Researcher: The target is UPF0201 protein AYK18_00025, from unclassified Theionarchaea.

Target sequence: MKVKIKISVVVHHTESKRNIEKALKNLFPSIEFTLSGGYFIGTSTDIHSLDHFKELLKIQRIRDTAHTLLERSLSGNNLVFSLNKQAAFMGKVNFSEECPLGPVTVSIKGEDLNSLISHLSPRTAEQ

Starting nanobody, numbered sequentially along the chain: QVQLVETGGGLVQPGGSLRLSCTASGFTLSTYYDYWVRQAPGKGLEWLSGILLRLGTISYARSVKGRFTISRDNAKNTLYLQMNSLQPDDTAVYFCVKISVDDDDVNIYYYWGQGTQVTVSS

Predicted complex (target, then binder):
Amino acid sequence: MKVKIKISVVVHHTESKRNIEKALKNLFPSIEFTLSGGYFIGTSTDIHSLDHFKELLKIQRIRDTAHTLLERSLSGNNLVFSLNKQAAFMGKVNFSEECPLGPVTVSIKGEDLNSLISHLSPRTAEQ
Amino acid sequence: QVQLVETGGGLVQPGGSLRLSCTASGFTLSTYYDYWVRQAPGKGLEWLSGILLRLGTISYARSVKGRFTISRDNAKNTLYLQMNSLQPDDTAVYFCVKISVDDDDVNIYYYWGQGTQVTVSS
């Protein structure tokens, strides 16, 4: 599956760069993040760079919620969603955009993103 | 260059109203999320309201729900915050924030305005 992944978060001047980097690495440990122009930016073309994020959805038992949100966030060949920065620092996935200093924003481009969504967040519904 | 400019702040009496505007210039990228935050004297930033453009979802903080209304004029590339029933604890610097994503190369851009002062005082 061919994808282009970009993950970005603003680092406000009142925030610890170390703590924001830890938040990113807690969710995406295999992605290298570079601080540039007040933002941490990480890129990947490997779907496996999302493996830990996928595992967190399972551990937190939020795969059905995540599946629904990700489907709604899909527009053509582009999937964009936000992650709560404070939750990420605690090693948790939370899809809230109510982050005063800006969320972690994830943008993914690909040709079969419905398959990616099902891969990251398999439905757990009874049947 | 892309810039956000907030206008519409000022001095108002308790119970009064103000409308804030946030106009983007040089802005040609698709908008993903527009929102307002404020910072009261000696306090941290408080998220107030946001619009997720692609979903059409609007949400409000409890402290402003029913008093504030967020809206957007796409033709003018302008975000608004209508603030009614203002009280002294609404005194703050108000910032607009825009997050844009370039669909072609997945670039993510965060834009902040300079802020506009709102003072509610008798």

Modeller: All structures and binding effects here are computed rather than measured, and may be mistaken.

Researcher: If the binder carries Leu52→Asn, does it bind more strongly?

Modeller: Yes, predicted binding is far stronger, and this becomes the current lead. In CDR2, leucine only rests against Glu97 on a target loop. Asparagine keeps that contact and adds a hydrogen bond, so an amide probably suits the carboxylate better than a hydrocarbon does.

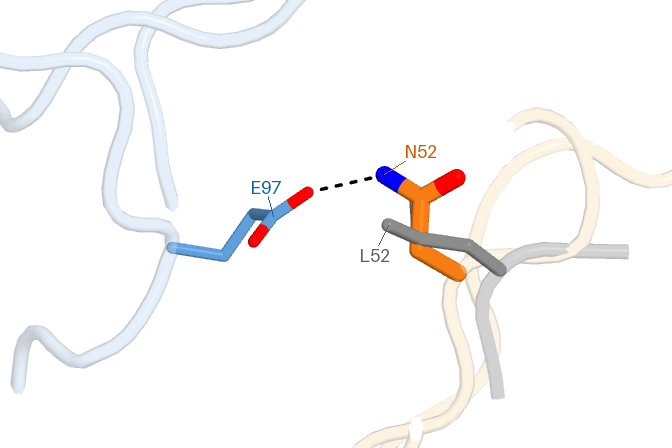
Leu52→Asn beside target Glu97, with the old side chain gray, the new one orange and target residues blue. Dashes in these pictures mark polar contacts in a single prediction; the text counts only contacts that most of the models share.

Researcher: In short, what is the expected effect of Asp105→Lys?

Modeller: It is expected to diminish binding, so Asp105 stays. This CDR3 aspartate forms a salt bridge with target Lys4. Lysine instead reaches target Ser75, Asn78 and Ser107, while binder Arg54 and Asp104 lose hydrogen bonds. A positive charge may be unwelcome beside this lysine-rich sheet.

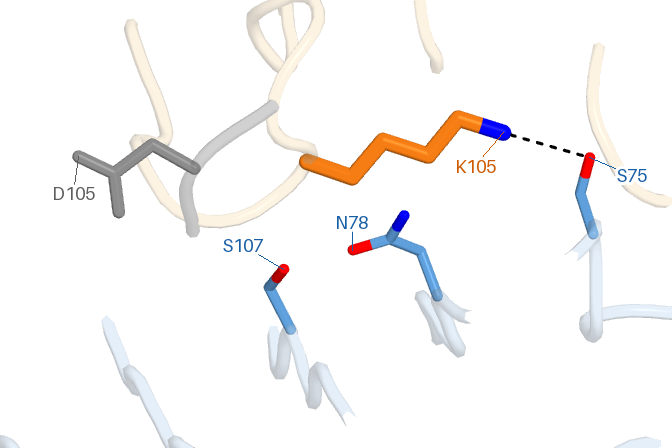
Asp105→Lys with target Ser75, Asn78 and Ser107, the old binder laid onto the new pose.

Researcher: Is the binder improved by Tyr110→His?

Modeller: It appears so in the prediction, and His110 joins the current lead. The CDR3 tyrosine lies against target Val10 and Tyr39, hydrogen bonding to Thr105 and the backbone of Ser8. Histidine stays against Tyr39 but bonds to the Ser8 side chain, which the smaller polar ring may be better placed to engage.

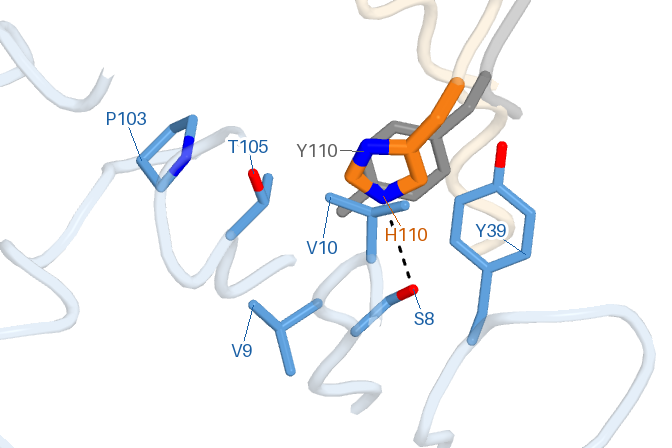
Tyr110→His among target Ser8, Val10, Tyr39 and Thr105.

Researcher: What is the expected binding outcome of Tyr33→Lys?

Modeller: Probably diminished binding, so the lysine is dropped. In CDR1, tyrosine leans on target Glu97 and bonds to its backbone. Lysine forms a salt bridge with Glu97 and a hydrogen bond to target Ser82. These look attractive, but may not repay the lost ring contact and the cost of stripping water from a charge.

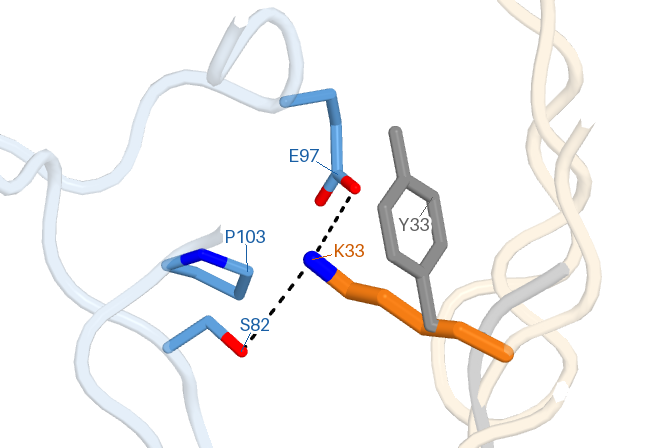
Tyr33→Lys near target Ser82, Glu97 and Pro103.

Researcher: Would His110→Asp strengthen binding?

Modeller: No, it is predicted to weaken it, and histidine stays. Aspartate still touches target Tyr39, but the hydrogen bonds to that residue and to target Ser8 disappear. The short, charged side chain seems a poor substitute for the ring.

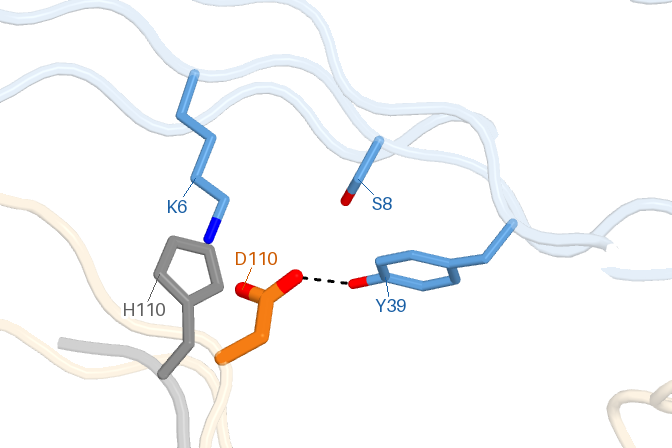
His110→Asp with target Lys6, Ser8 and Tyr39, the old binder laid onto the new pose.

Researcher: Briefly, what should Tyr33→Leu do?

Modeller: It is expected to enhance binding, and the current lead now carries Leu33 with Asn52 and His110. Leucine gives up the bond to the backbone of target Glu97 but still nestles against that residue. Binder Tyr32 also gains contact with target Ser82, and binder Leu45 with target His12. A compact nonpolar fit may matter more here than hydrogen bonding.

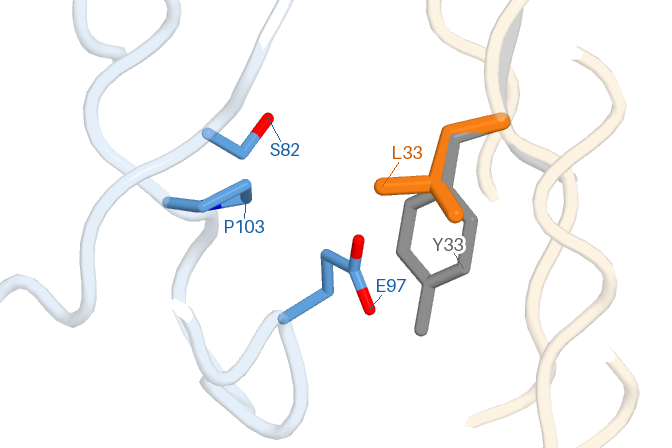
Tyr33→Leu near target Ser82, Glu97 and Pro103.

Researcher: With Leu33 in place, is the binder improved by His110→Tyr?

Modeller: It appears not; modelled binding worsens, so His110 remains. Both rings touch target Val10 and Tyr39. Tyrosine bonds to target Thr105 and the backbones of Ser8 and Pro103, but lacks histidine's bond to the Ser8 side chain. This agrees with the earlier round between these residues: extra hydrogen bonds need not make a better design.

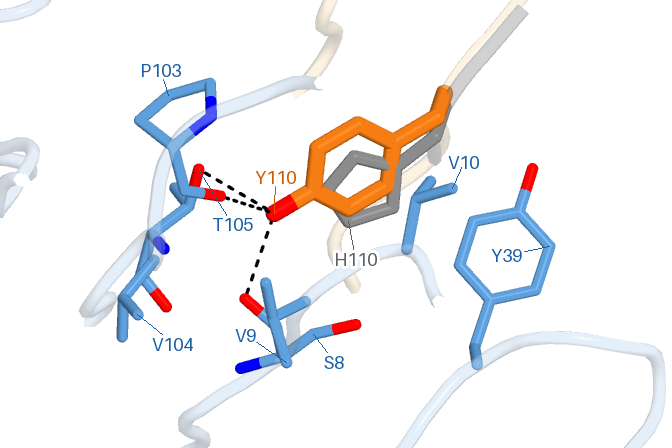
His110→Tyr among target Ser8, Val10, Tyr39, Pro103 and Thr105.

Researcher: What outcome is expected from Val106→Gly?

Modeller: Probably unchanged binding, and the current lead keeps valine. This CDR3 side chain lies across target Lys4, Lys6 and Ser107 through Lys109. Glycine retains only the backbone bond to Ser107, and binder Asp105 loses its salt bridge. New backbone bonds from binder Asp103 to target Lys109 and from Asp105 to target Lys6 may compensate.

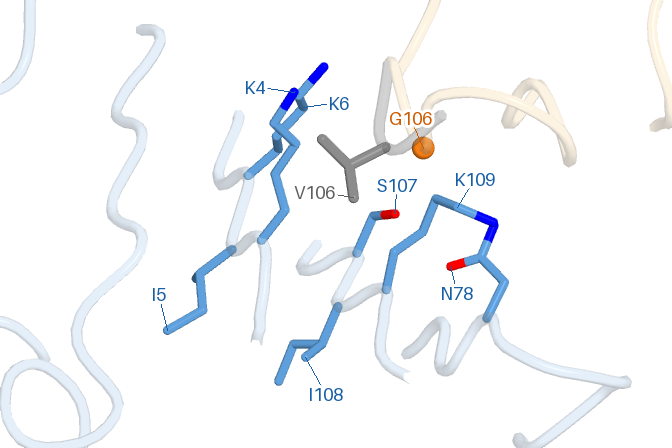
Val106→Gly beside target Lys4, Lys6, Ser107, Ile108 and Lys109.

Researcher: If the binder carries Tyr32→Asn, does it hold the target more tightly?

Modeller: No, the predicted hold weakens, so Tyr32 stays. This CDR1 tyrosine spreads over target Val80, Phe81, Ser82 and Thr105, and hydrogen bonds to both the backbone and side chain of Ser82. Asparagine reaches only Val80, and is presumably too short to cover this patch of sheet.

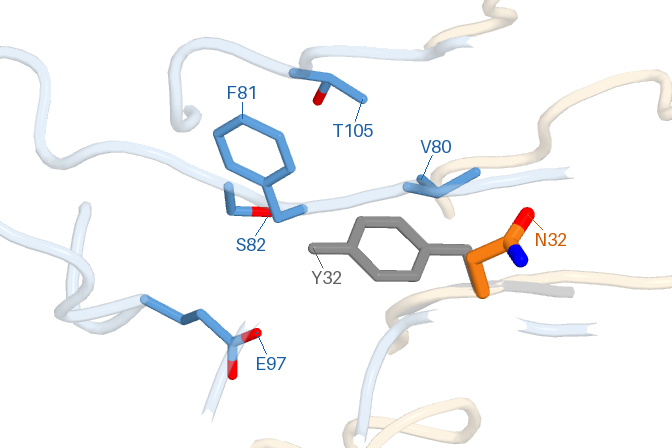
Tyr32→Asn with target Val80, Phe81, Ser82 and Thr105.

Researcher: What is the expected effect of Tyr32→Thr?

Modeller: It is expected to diminish binding too, and is set aside. Threonine likewise touches only target Val80, and its hydroxyl does not recover the Ser82 bonds. Together, these rounds suggest that the position needs tyrosine's reach and broad ring.

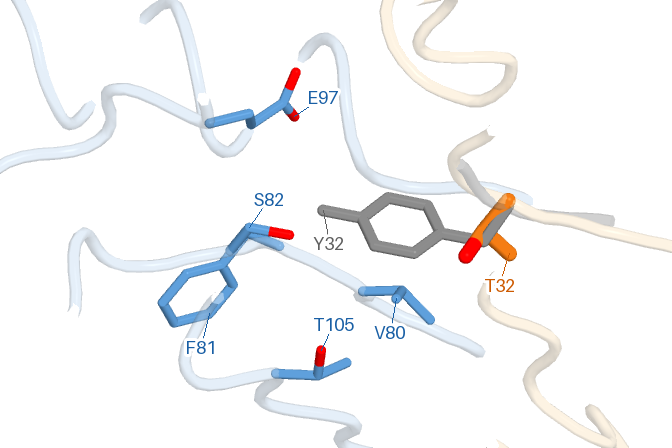
Tyr32→Thr with target Val80, Phe81, Ser82 and Thr105.

Researcher: Does Asp104→Ile improve the binder?

Modeller: Apparently not; computed binding is about the same, and Asp104 is retained. Either residue at this CDR3 position bonds to target Lys109 through its own backbone, which may explain the tolerance. The salt bridge from binder Asp105 to target Lys4 vanishes again without an evident penalty, so its loss alone probably does not account for the Asp105→Lys result.

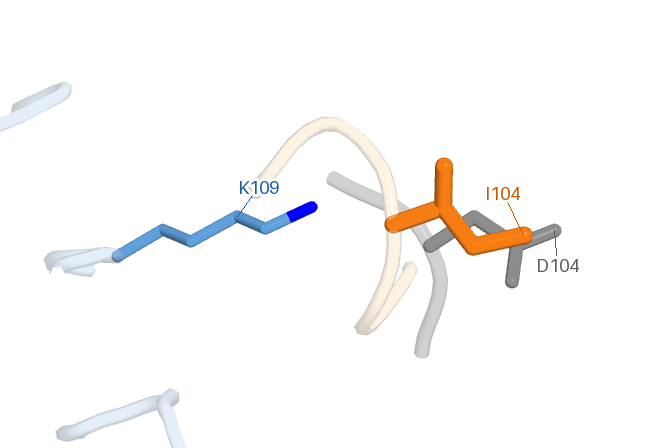
Asp104→Ile beside target Lys109.

Researcher: What binding outcome is expected for His110→Trp?

Modeller: Probably greatly diminished binding, leaving the current lead as it is. Tryptophan keeps contact with target Val10 and reaches Gly102 and Pro103, but loses Tyr39 and the bond to Ser8. The larger ring system may be unable to sit where histidine does.

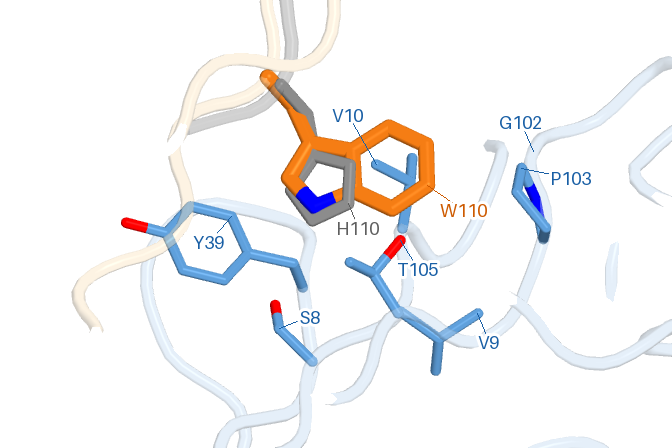
His110→Trp among target Ser8, Val10, Tyr39, Gly102 and Pro103.

Researcher: Would binding get stronger with Asn107→Trp?

Modeller: No, it is predicted to become far weaker, so Asn107 stays. This CDR3 asparagine hydrogen bonds to target Lys6, whereas tryptophan merely lies against it. Trading the lysine's polar partner for a bulky ring is a plausible cause, although the contacts alone do not explain so large a drop.

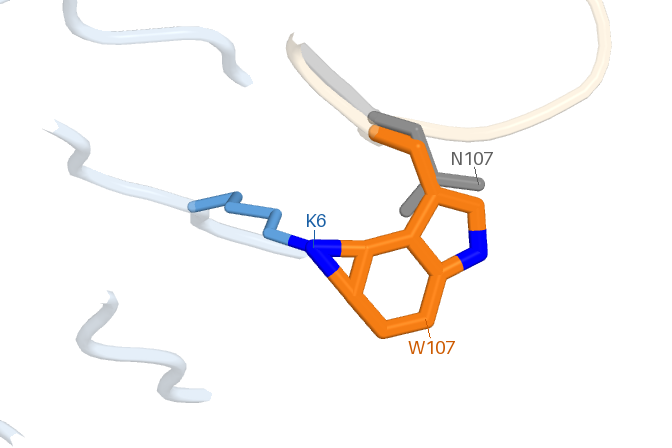
Asn107→Trp beside target Lys6.

Researcher: What effect should His110→Leu have?

Modeller: It is expected to reduce binding, and is not carried forward. Leucine touches target Val10 and its backbone bonds to target Tyr39, but its side chain cannot hydrogen bond to Ser8. Binder Tyr35 gains contacts while Tyr32, Leu45 and Arg54 lose some. Every alternative tried at 110 lacks the bond to the target's Ser8 side chain, which suggests that it matters.

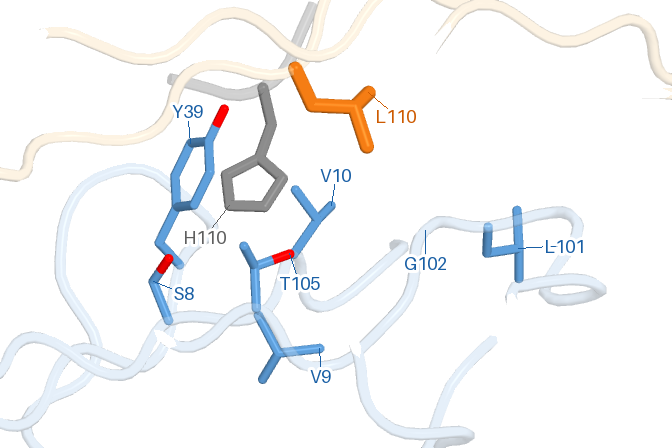
His110→Leu among target Ser8, Val10 and Tyr39.

Researcher: Is the binder improved by Leu33→Asn?

Modeller: It appears not; predicted binding is far worse, and Leu33 stays. Asparagine is similar in size, but swaps leucine's close fit against target Glu97 for a hydrogen bond, and binder Tyr32 sits less snugly on target Ser82. As with lysine, a polar link to Glu97 seems not to make up for lost nonpolar contact here.

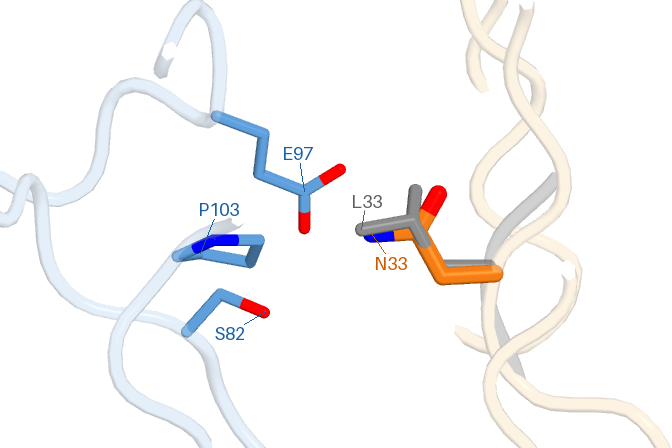
Leu33→Asn near target Ser82, Glu97 and Pro103.

Researcher: Which design ranks highest overall?

Modeller: The one with Tyr33→Leu + Leu52→Asn + Tyr110→His. It is predicted to bind far better than the start, and its interface is modelled with confidence.

Final sequence: QVQLVETGGGLVQPGGSLRLSCTASGFTLSTYLDYWVRQAPGKGLEWLSGINLRLGTISYARSVKGRFTISRDNAKNTLYLQMNSLQPDDTAVYFCVKISVDDDDVNIYHYWGQGTQVTVSS

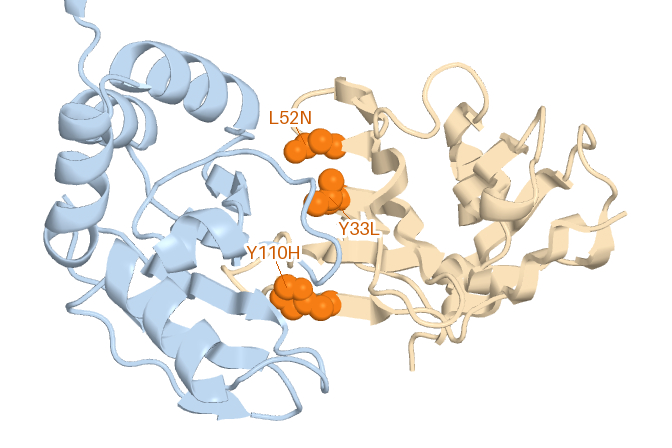
The whole final complex, with the target pale blue, the binder pale orange and the side chains of binder Leu33, Asn52 and His110 as orange spheres.

Researcher: What does this target want from a binder?

Modeller: Around target Glu97, the predictions favor a hydrogen-bonding amide at binder position 52 and a compact nonpolar side chain at 33. Asparagine bonds to that same glutamate from either position, yet helps only at 52. Along the target's sheet, they favor binder Tyr32 covering Val80 through Ser82, binder Asn107 as a polar partner for Lys6, and binder His110 bonding to Ser8 beside Val10 and Tyr39. The binder's framework residues Val37, Leu45, Trp47 and Trp112 add nonpolar contact around target Pro100 and Leu101, though no round tests them.

The replacements tried at binder positions 104 and 106 preserve their backbone bonds and are tolerated without gain. The predictions disfavor lysine at 33 or 105, small polar residues at 32 or 33, tyrosine, aspartate or leucine at 110, and especially tryptophan at 107 or 110.